# Mutating a nanobody against P36

The target is the 6-Cys domain of *Plasmodium falciparum* sporozoite surface protein P36.

Target sequence: FIKGCDYGNNKGKHQFLTNTLKQEENFLCEINANPGEVVGMNCINFEEYTTTTTINNKKKKHQNKNNKNNFDVIQLRPPHCFSNVSISMSFLRVVTMNVNNLLPEAKYYPEVYSFPKDKKFQKYSTISYLWIPENVPHDILFYCHCNFPQGKGIGLFNINKTVES

Starting nanobody, numbered sequentially: QWQLVESGGGLVQAGGSLRLSCTASGFSFSRFLVGWYRQTAGNEREWVAFITLSGVPRYADSVKGRFTISRDNAKNTVYLQMNSLKPEDTAVYYCATRIVDTGPDFTLEEYWGQGTPVTVSS

All structures and outcomes here are model predictions, so experiments might show something different.

## Variant 1

Q: The starting binder has no reliable pose to read contacts from. With L to I at position 33, F to L at 106 and L to F at 108, is it a weaker or stronger partner?

A: Stronger, the model predicts, and this becomes the baseline. Binder I33 meets target L156, while in CDR3, L106 lies against target Y143, H145 and I154, and F108 against V94 and Y143. Together they probably fit this largely hydrophobic surface better.

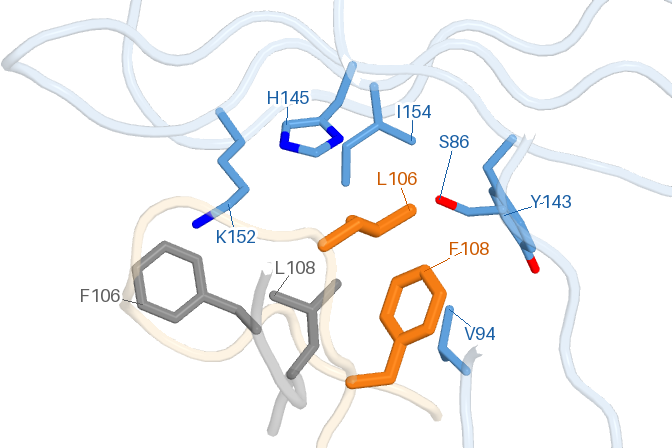
F to L at 106 and L to F at 108 near target V94, Y143, H145 and I154 (blue), with old side chains (gray) overlaid on the new pose (new side chains orange). These views use one predicted model apiece and draw its polar contacts as dashes; the text counts only contacts that most of the models share.

## Variant 2

Q: Binder F32 has no steady contact, and S54 hydrogen-bonds to target E30 and N32. Do F to Y at position 32 and S to L at 54 strengthen the hold?

A: Yes, predicted binding strengthens, and both are kept. Binder Y32 stays unengaged, while L54 keeps the backbone bond to target E30 and trades the other bonds for packing against it. Either mutation could be responsible.

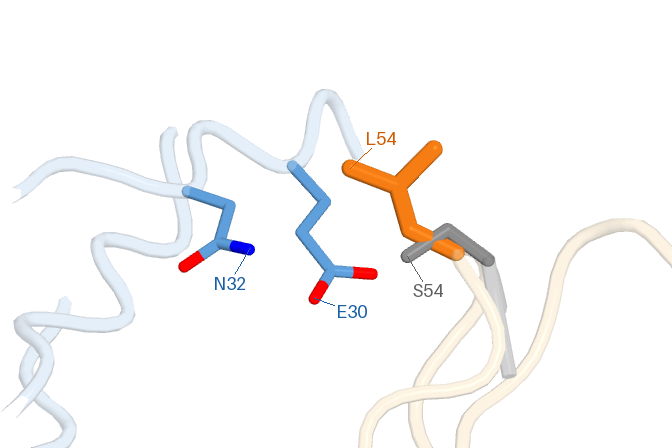
S to L at 54, beside target E30 and N32.

## Variant 3

Q: Binder R58 bonds to target D139 and N158, V100 touches N26 and I154, and T102 grazes K152. Is combining R to Y at position 58, V to I at 100 and T to D at 102 an upgrade or a downgrade?

A: Neither; a predicted sideways move, so the baseline stays. Binder Y58 gives up a salt bridge to target D139, and I100 reaches target K152 but loses a backbone bond to N26. Gains and losses may cancel.

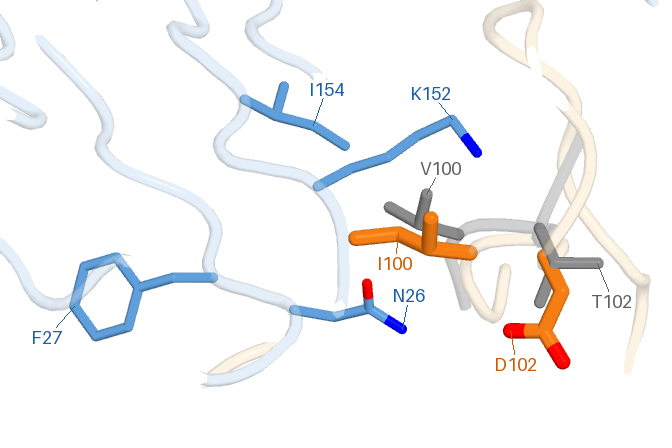
V to I at 100 and T to D at 102, near target N26, K152 and I154.

## Variant 4

Q: Binder R98 hydrogen-bonds to target S88 and F91, and E110 brushes F91 and L92. Do R to Q at position 98 and E to Y at 110, with V to I at 100 and T to D at 102 again, make a weaker or stronger partner?

A: Stronger, by prediction, and all four carry forward. Binder Q98 makes only light contact, Y110 bonds to the target's F91 backbone and rests on L92, and I100 adds target K152. Framework W47 also meets target F91. Added packing may help, though no mutation is isolated.

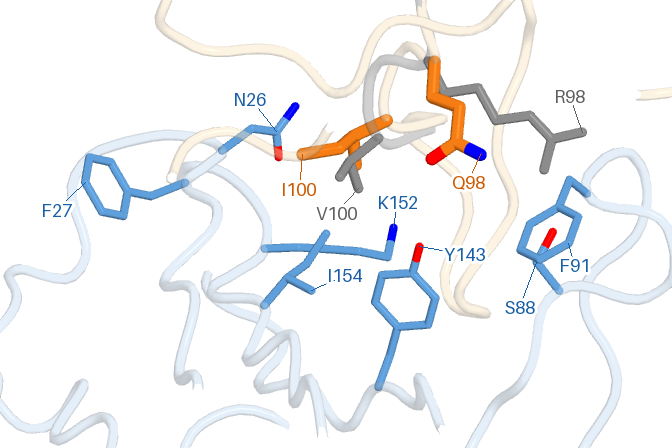
V to I at 100 and R to Q at 98, near target N26, S88, F91 and K152.

## Variant 5

Q: Binder V56 touches target N158, P104 bonds to N147, and F108 covers V94 and Y143. Do V to S at position 56, P to W at 104 and F to L at 108 tighten the hold?

A: No, modelled binding stays roughly level, and the baseline stands. Binder S56 hydrogen-bonds to target N32 and N158, and W104 reaches target N66, N67, D72 and R77. Binder L108 loses target Y143, perhaps offsetting those gains.

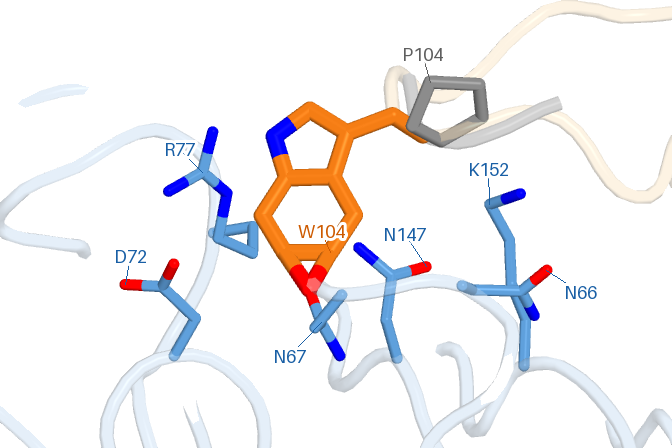
P to W at 104, among target N66, N67, D72, R77 and N147.

## Variant 6

Q: Binder R58 forms a salt bridge with target D139. Is R to Y at position 58, alone, an upgrade or a downgrade?

A: A slight predicted upgrade, which is kept. The tyrosine lies against target D139 and L141 and hydrogen-bonds to N158 and the I140 backbone, apparently just outweighing the lost charge pair.

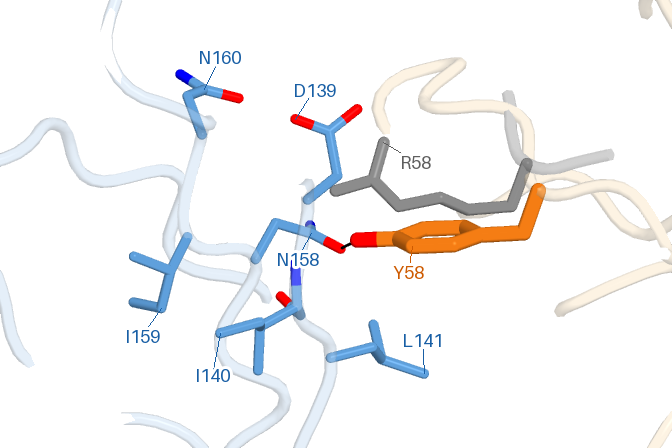
R to Y at 58, beside target D139, I140, L141 and N158.

## Variant 7

Q: Binder D101 pairs with target K152, P104 makes backbone bonds to H145 and N147, and D105 skims H145 and K152. Do D to E at position 101, P to S at 104 and D to W at 105 give a weaker or stronger partner?

A: Far weaker, the model indicates, so none is kept. Binder S104 and W105 bond to target K152, but E101 loses the salt bridge and L106 leaves target Y143 and H145. The loop seems to shift off its seat.

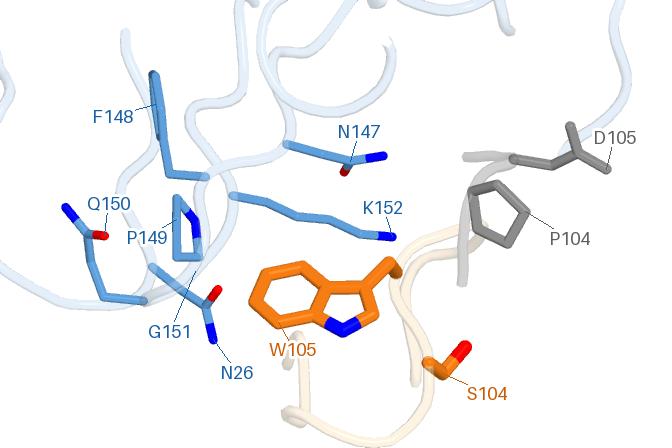
D to W at 105 and P to S at 104 near target Q150, G151 and K152, with the old binder overlaid on the new pose.

## Variant 8

Q: Binder Y58 bonds to target I140 and N158, L106 and F108 share Y143, and T107 grazes V94. Do Y to W at position 58, L to T at 106, T to Y at 107 and F to M at 108 strengthen binding?

A: No, computed binding gets much weaker, and the baseline holds. Binder W58 loses the bond to target I140, and polar T106 loses target I154, while Y107 and M108 keep similar contacts. Both losses plausibly contribute.

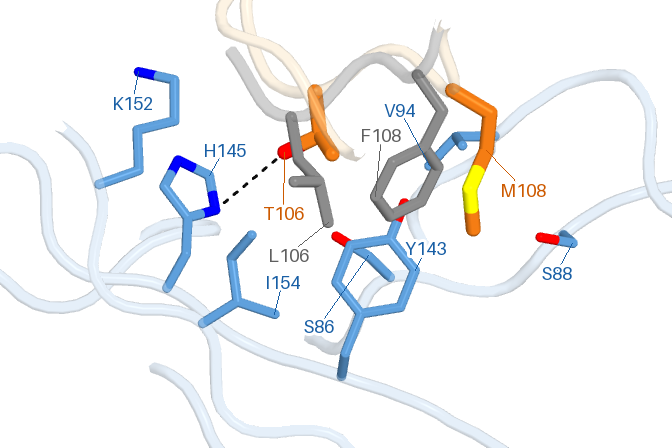
L to T at 106 and F to M at 108, near target V94, Y143, H145 and I154.

## Variant 9

Q: Binder Y58 lies on target D139 and L141, I100 on N26, K152 and I154, and L106 on Y143, H145 and I154. Is reverting Y to R at position 58, I to V at 100 and L to F at 106 an upgrade or a downgrade?

A: A large predicted downgrade, so it is dropped. Binder R58 regains its salt bridge but loses target I140, L141 and N158, and V100 loses target N26. Binder F106 keeps its partners and adds target S86, though its bulk may disturb the fit.

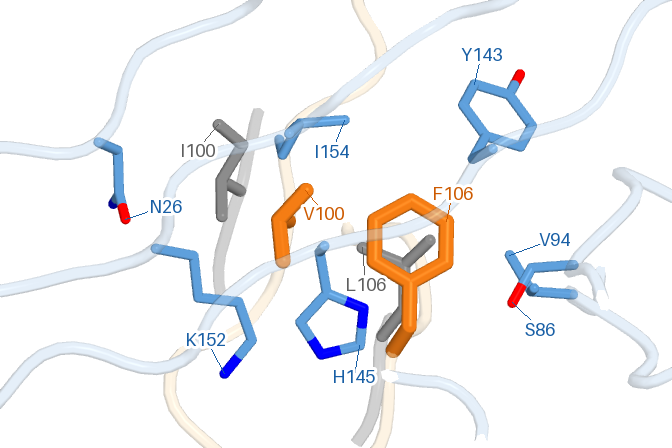
L to F at 106 and I to V at 100, near target N26, Y143, H145 and I154.

## Variant 10

Q: The backbone of binder P104 bonds to target H145 and N147. Does P to G at position 104 make a weaker or stronger partner?

A: Apparently neither in the model, so proline stays. Glycine's backbone bonds to target N147 and K152, suggesting the proline ring is dispensable.

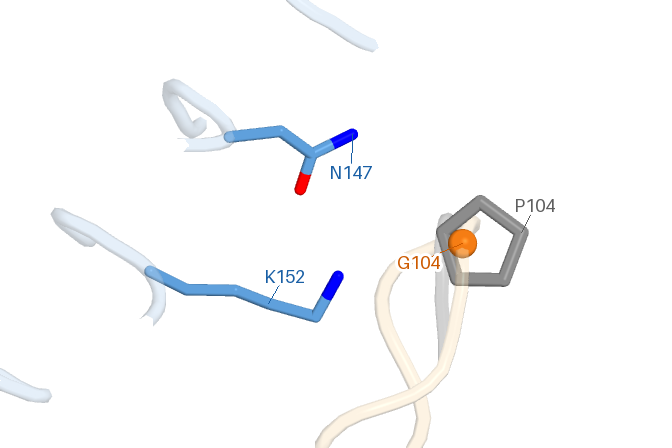
P to G at 104, beside target N147 and K152.

## Variant 11

Q: Binder Y110 rests on target F91 and L92 and bonds to the F91 backbone. Does Y to S at position 110 strengthen the hold?

A: Yes, predicted binding strengthens, giving a new baseline. Serine hardly reaches either residue, but binder I33, Y37 and W47 gain contacts with target F91, S90 and M89, respectively. Removing bulk may let this target loop settle closer.

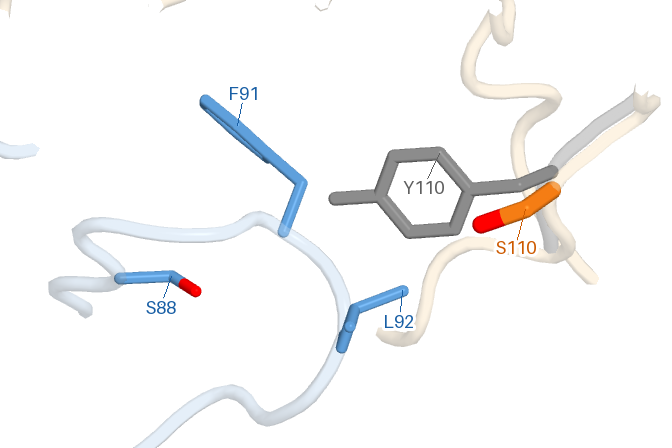
Y to S at 110, near target S88, F91 and L92.

## Variant 12

Q: Binder Y58 now touches target M89, D139, I140, L141 and N158. Is Y to R at position 58 an upgrade or a downgrade?

A: A computed downgrade, and tyrosine remains. Arginine only skims this patch, so the lost ring packing and hydrogen bonds probably matter.

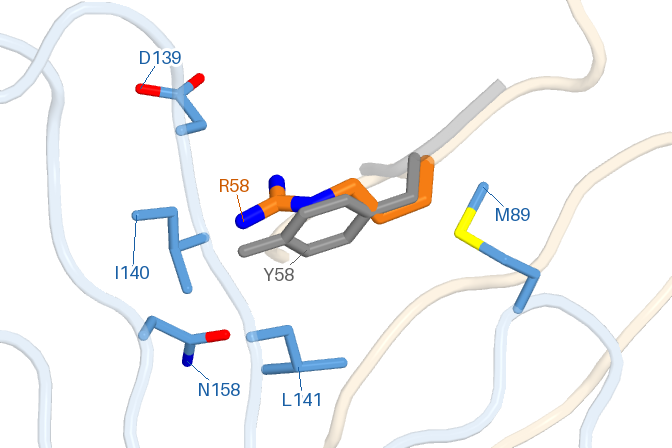
Y to R at 58, near target M89, D139, I140, L141 and N158.

## Variant 13

Q: Binder Y58 occupies that same patch, and T107 brushes target V94. Do Y to H at position 58 and T to S at 107 make a weaker or stronger partner?

A: Weaker, by prediction, and neither is kept. Histidine retains target M89, L141 and N158 but loses D139 and I140, perhaps because it is shorter. Binder S107 still only brushes target V94.

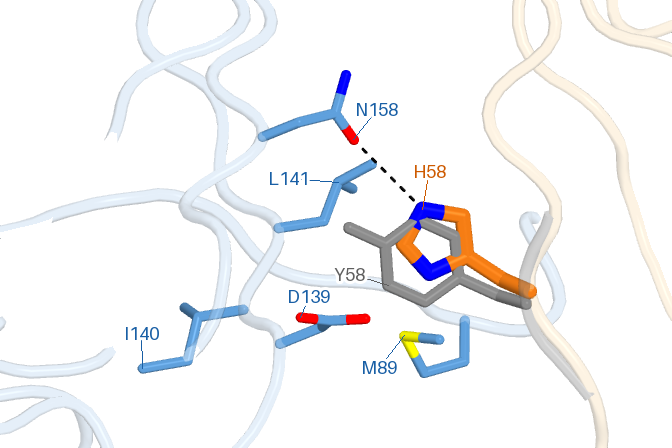
Y to H at 58, near target M89, D139, I140, L141 and N158.

## Variant 14

Q: Binder L53 touches target L28 and makes a backbone bond to E30. Does L to P at position 53 strengthen binding?

A: No, modelled binding weakens, so leucine stays. Proline still touches target L28, but the E30 bond disappears, probably because proline has no backbone NH to donate.

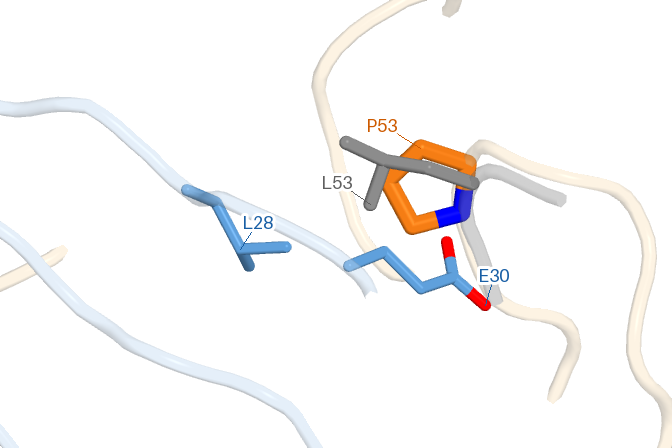
L to P at 53, beside target L28 and E30.

## Variant 15

Q: Binder Y58 bonds to target I140 and N158, I99 has no lasting contact, and I100 touches target N26, K152 and I154. Is combining Y to R at position 58, I to R at 99 and I to P at 100 an upgrade or a downgrade?

A: Probably a downgrade in the model, leaving the baseline unchanged. Binder R58 bonds to target D139, N158 and N160 but loses M89, I140 and L141, a plausible cost. Binder R99 stays unengaged, and P100 exchanges target K152 for L28 and a backbone bond to N26.

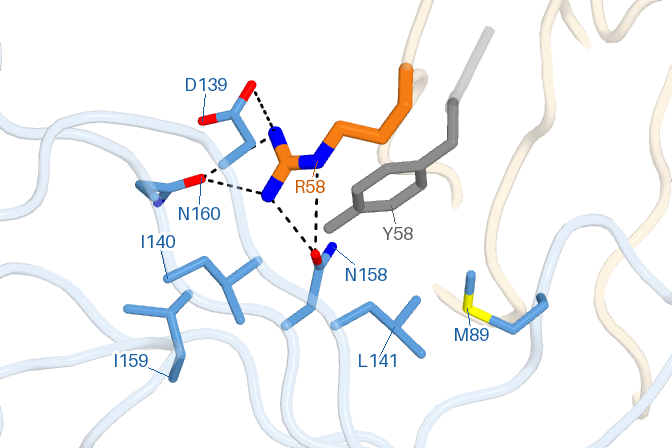
Y to R at 58, near target M89, D139, L141, N158 and N160.

## What the predictions favor

Variant 11 is the best design, carrying forward mutations from variants 1, 2, 4 and 6. It has a confident pose and is predicted to bind far better than the start.

Final sequence: QWQLVESGGGLVQAGGSLRLSCTASGFSFSRYIVGWYRQTAGNEREWVAFITLLGVPYYADSVKGRFTISRDNAKNTVYLQMNSLKPEDTAVYYCATQIIDDGPDLTFESYWGQGTPVTVSS

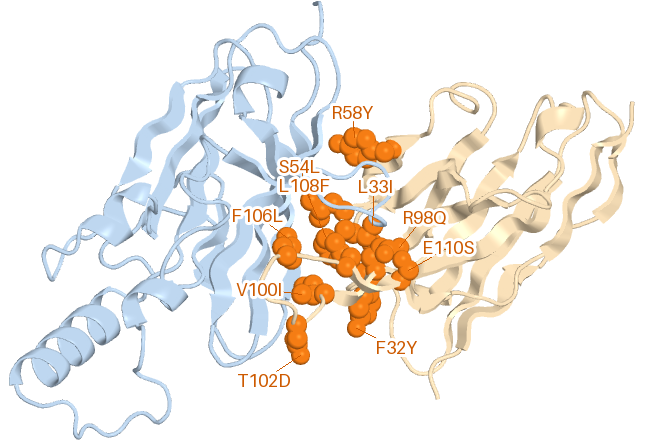
The final complex, with the target pale blue, the binder pale orange and mutated side chains as orange spheres.

The predictions favor hydrophobic side chains across the target's strands: binder I33 on target L28 and L156, and binder I100, L106 and F108 around target Y143 and I154. At binder position 58 they favor tyrosine, which combines packing with hydrogen bonds. Small serine beats tyrosine at 110, with binder Y37, W47 and F50 cradling the target's M89 to L92 loop.

They disfavor arginine at 58 and proline at 53, where the binder's backbone bonds to target E30. Combined mutations also suggest avoiding threonine or phenylalanine at 106, and CDR3 changes that pull binder L106 off the target's strands.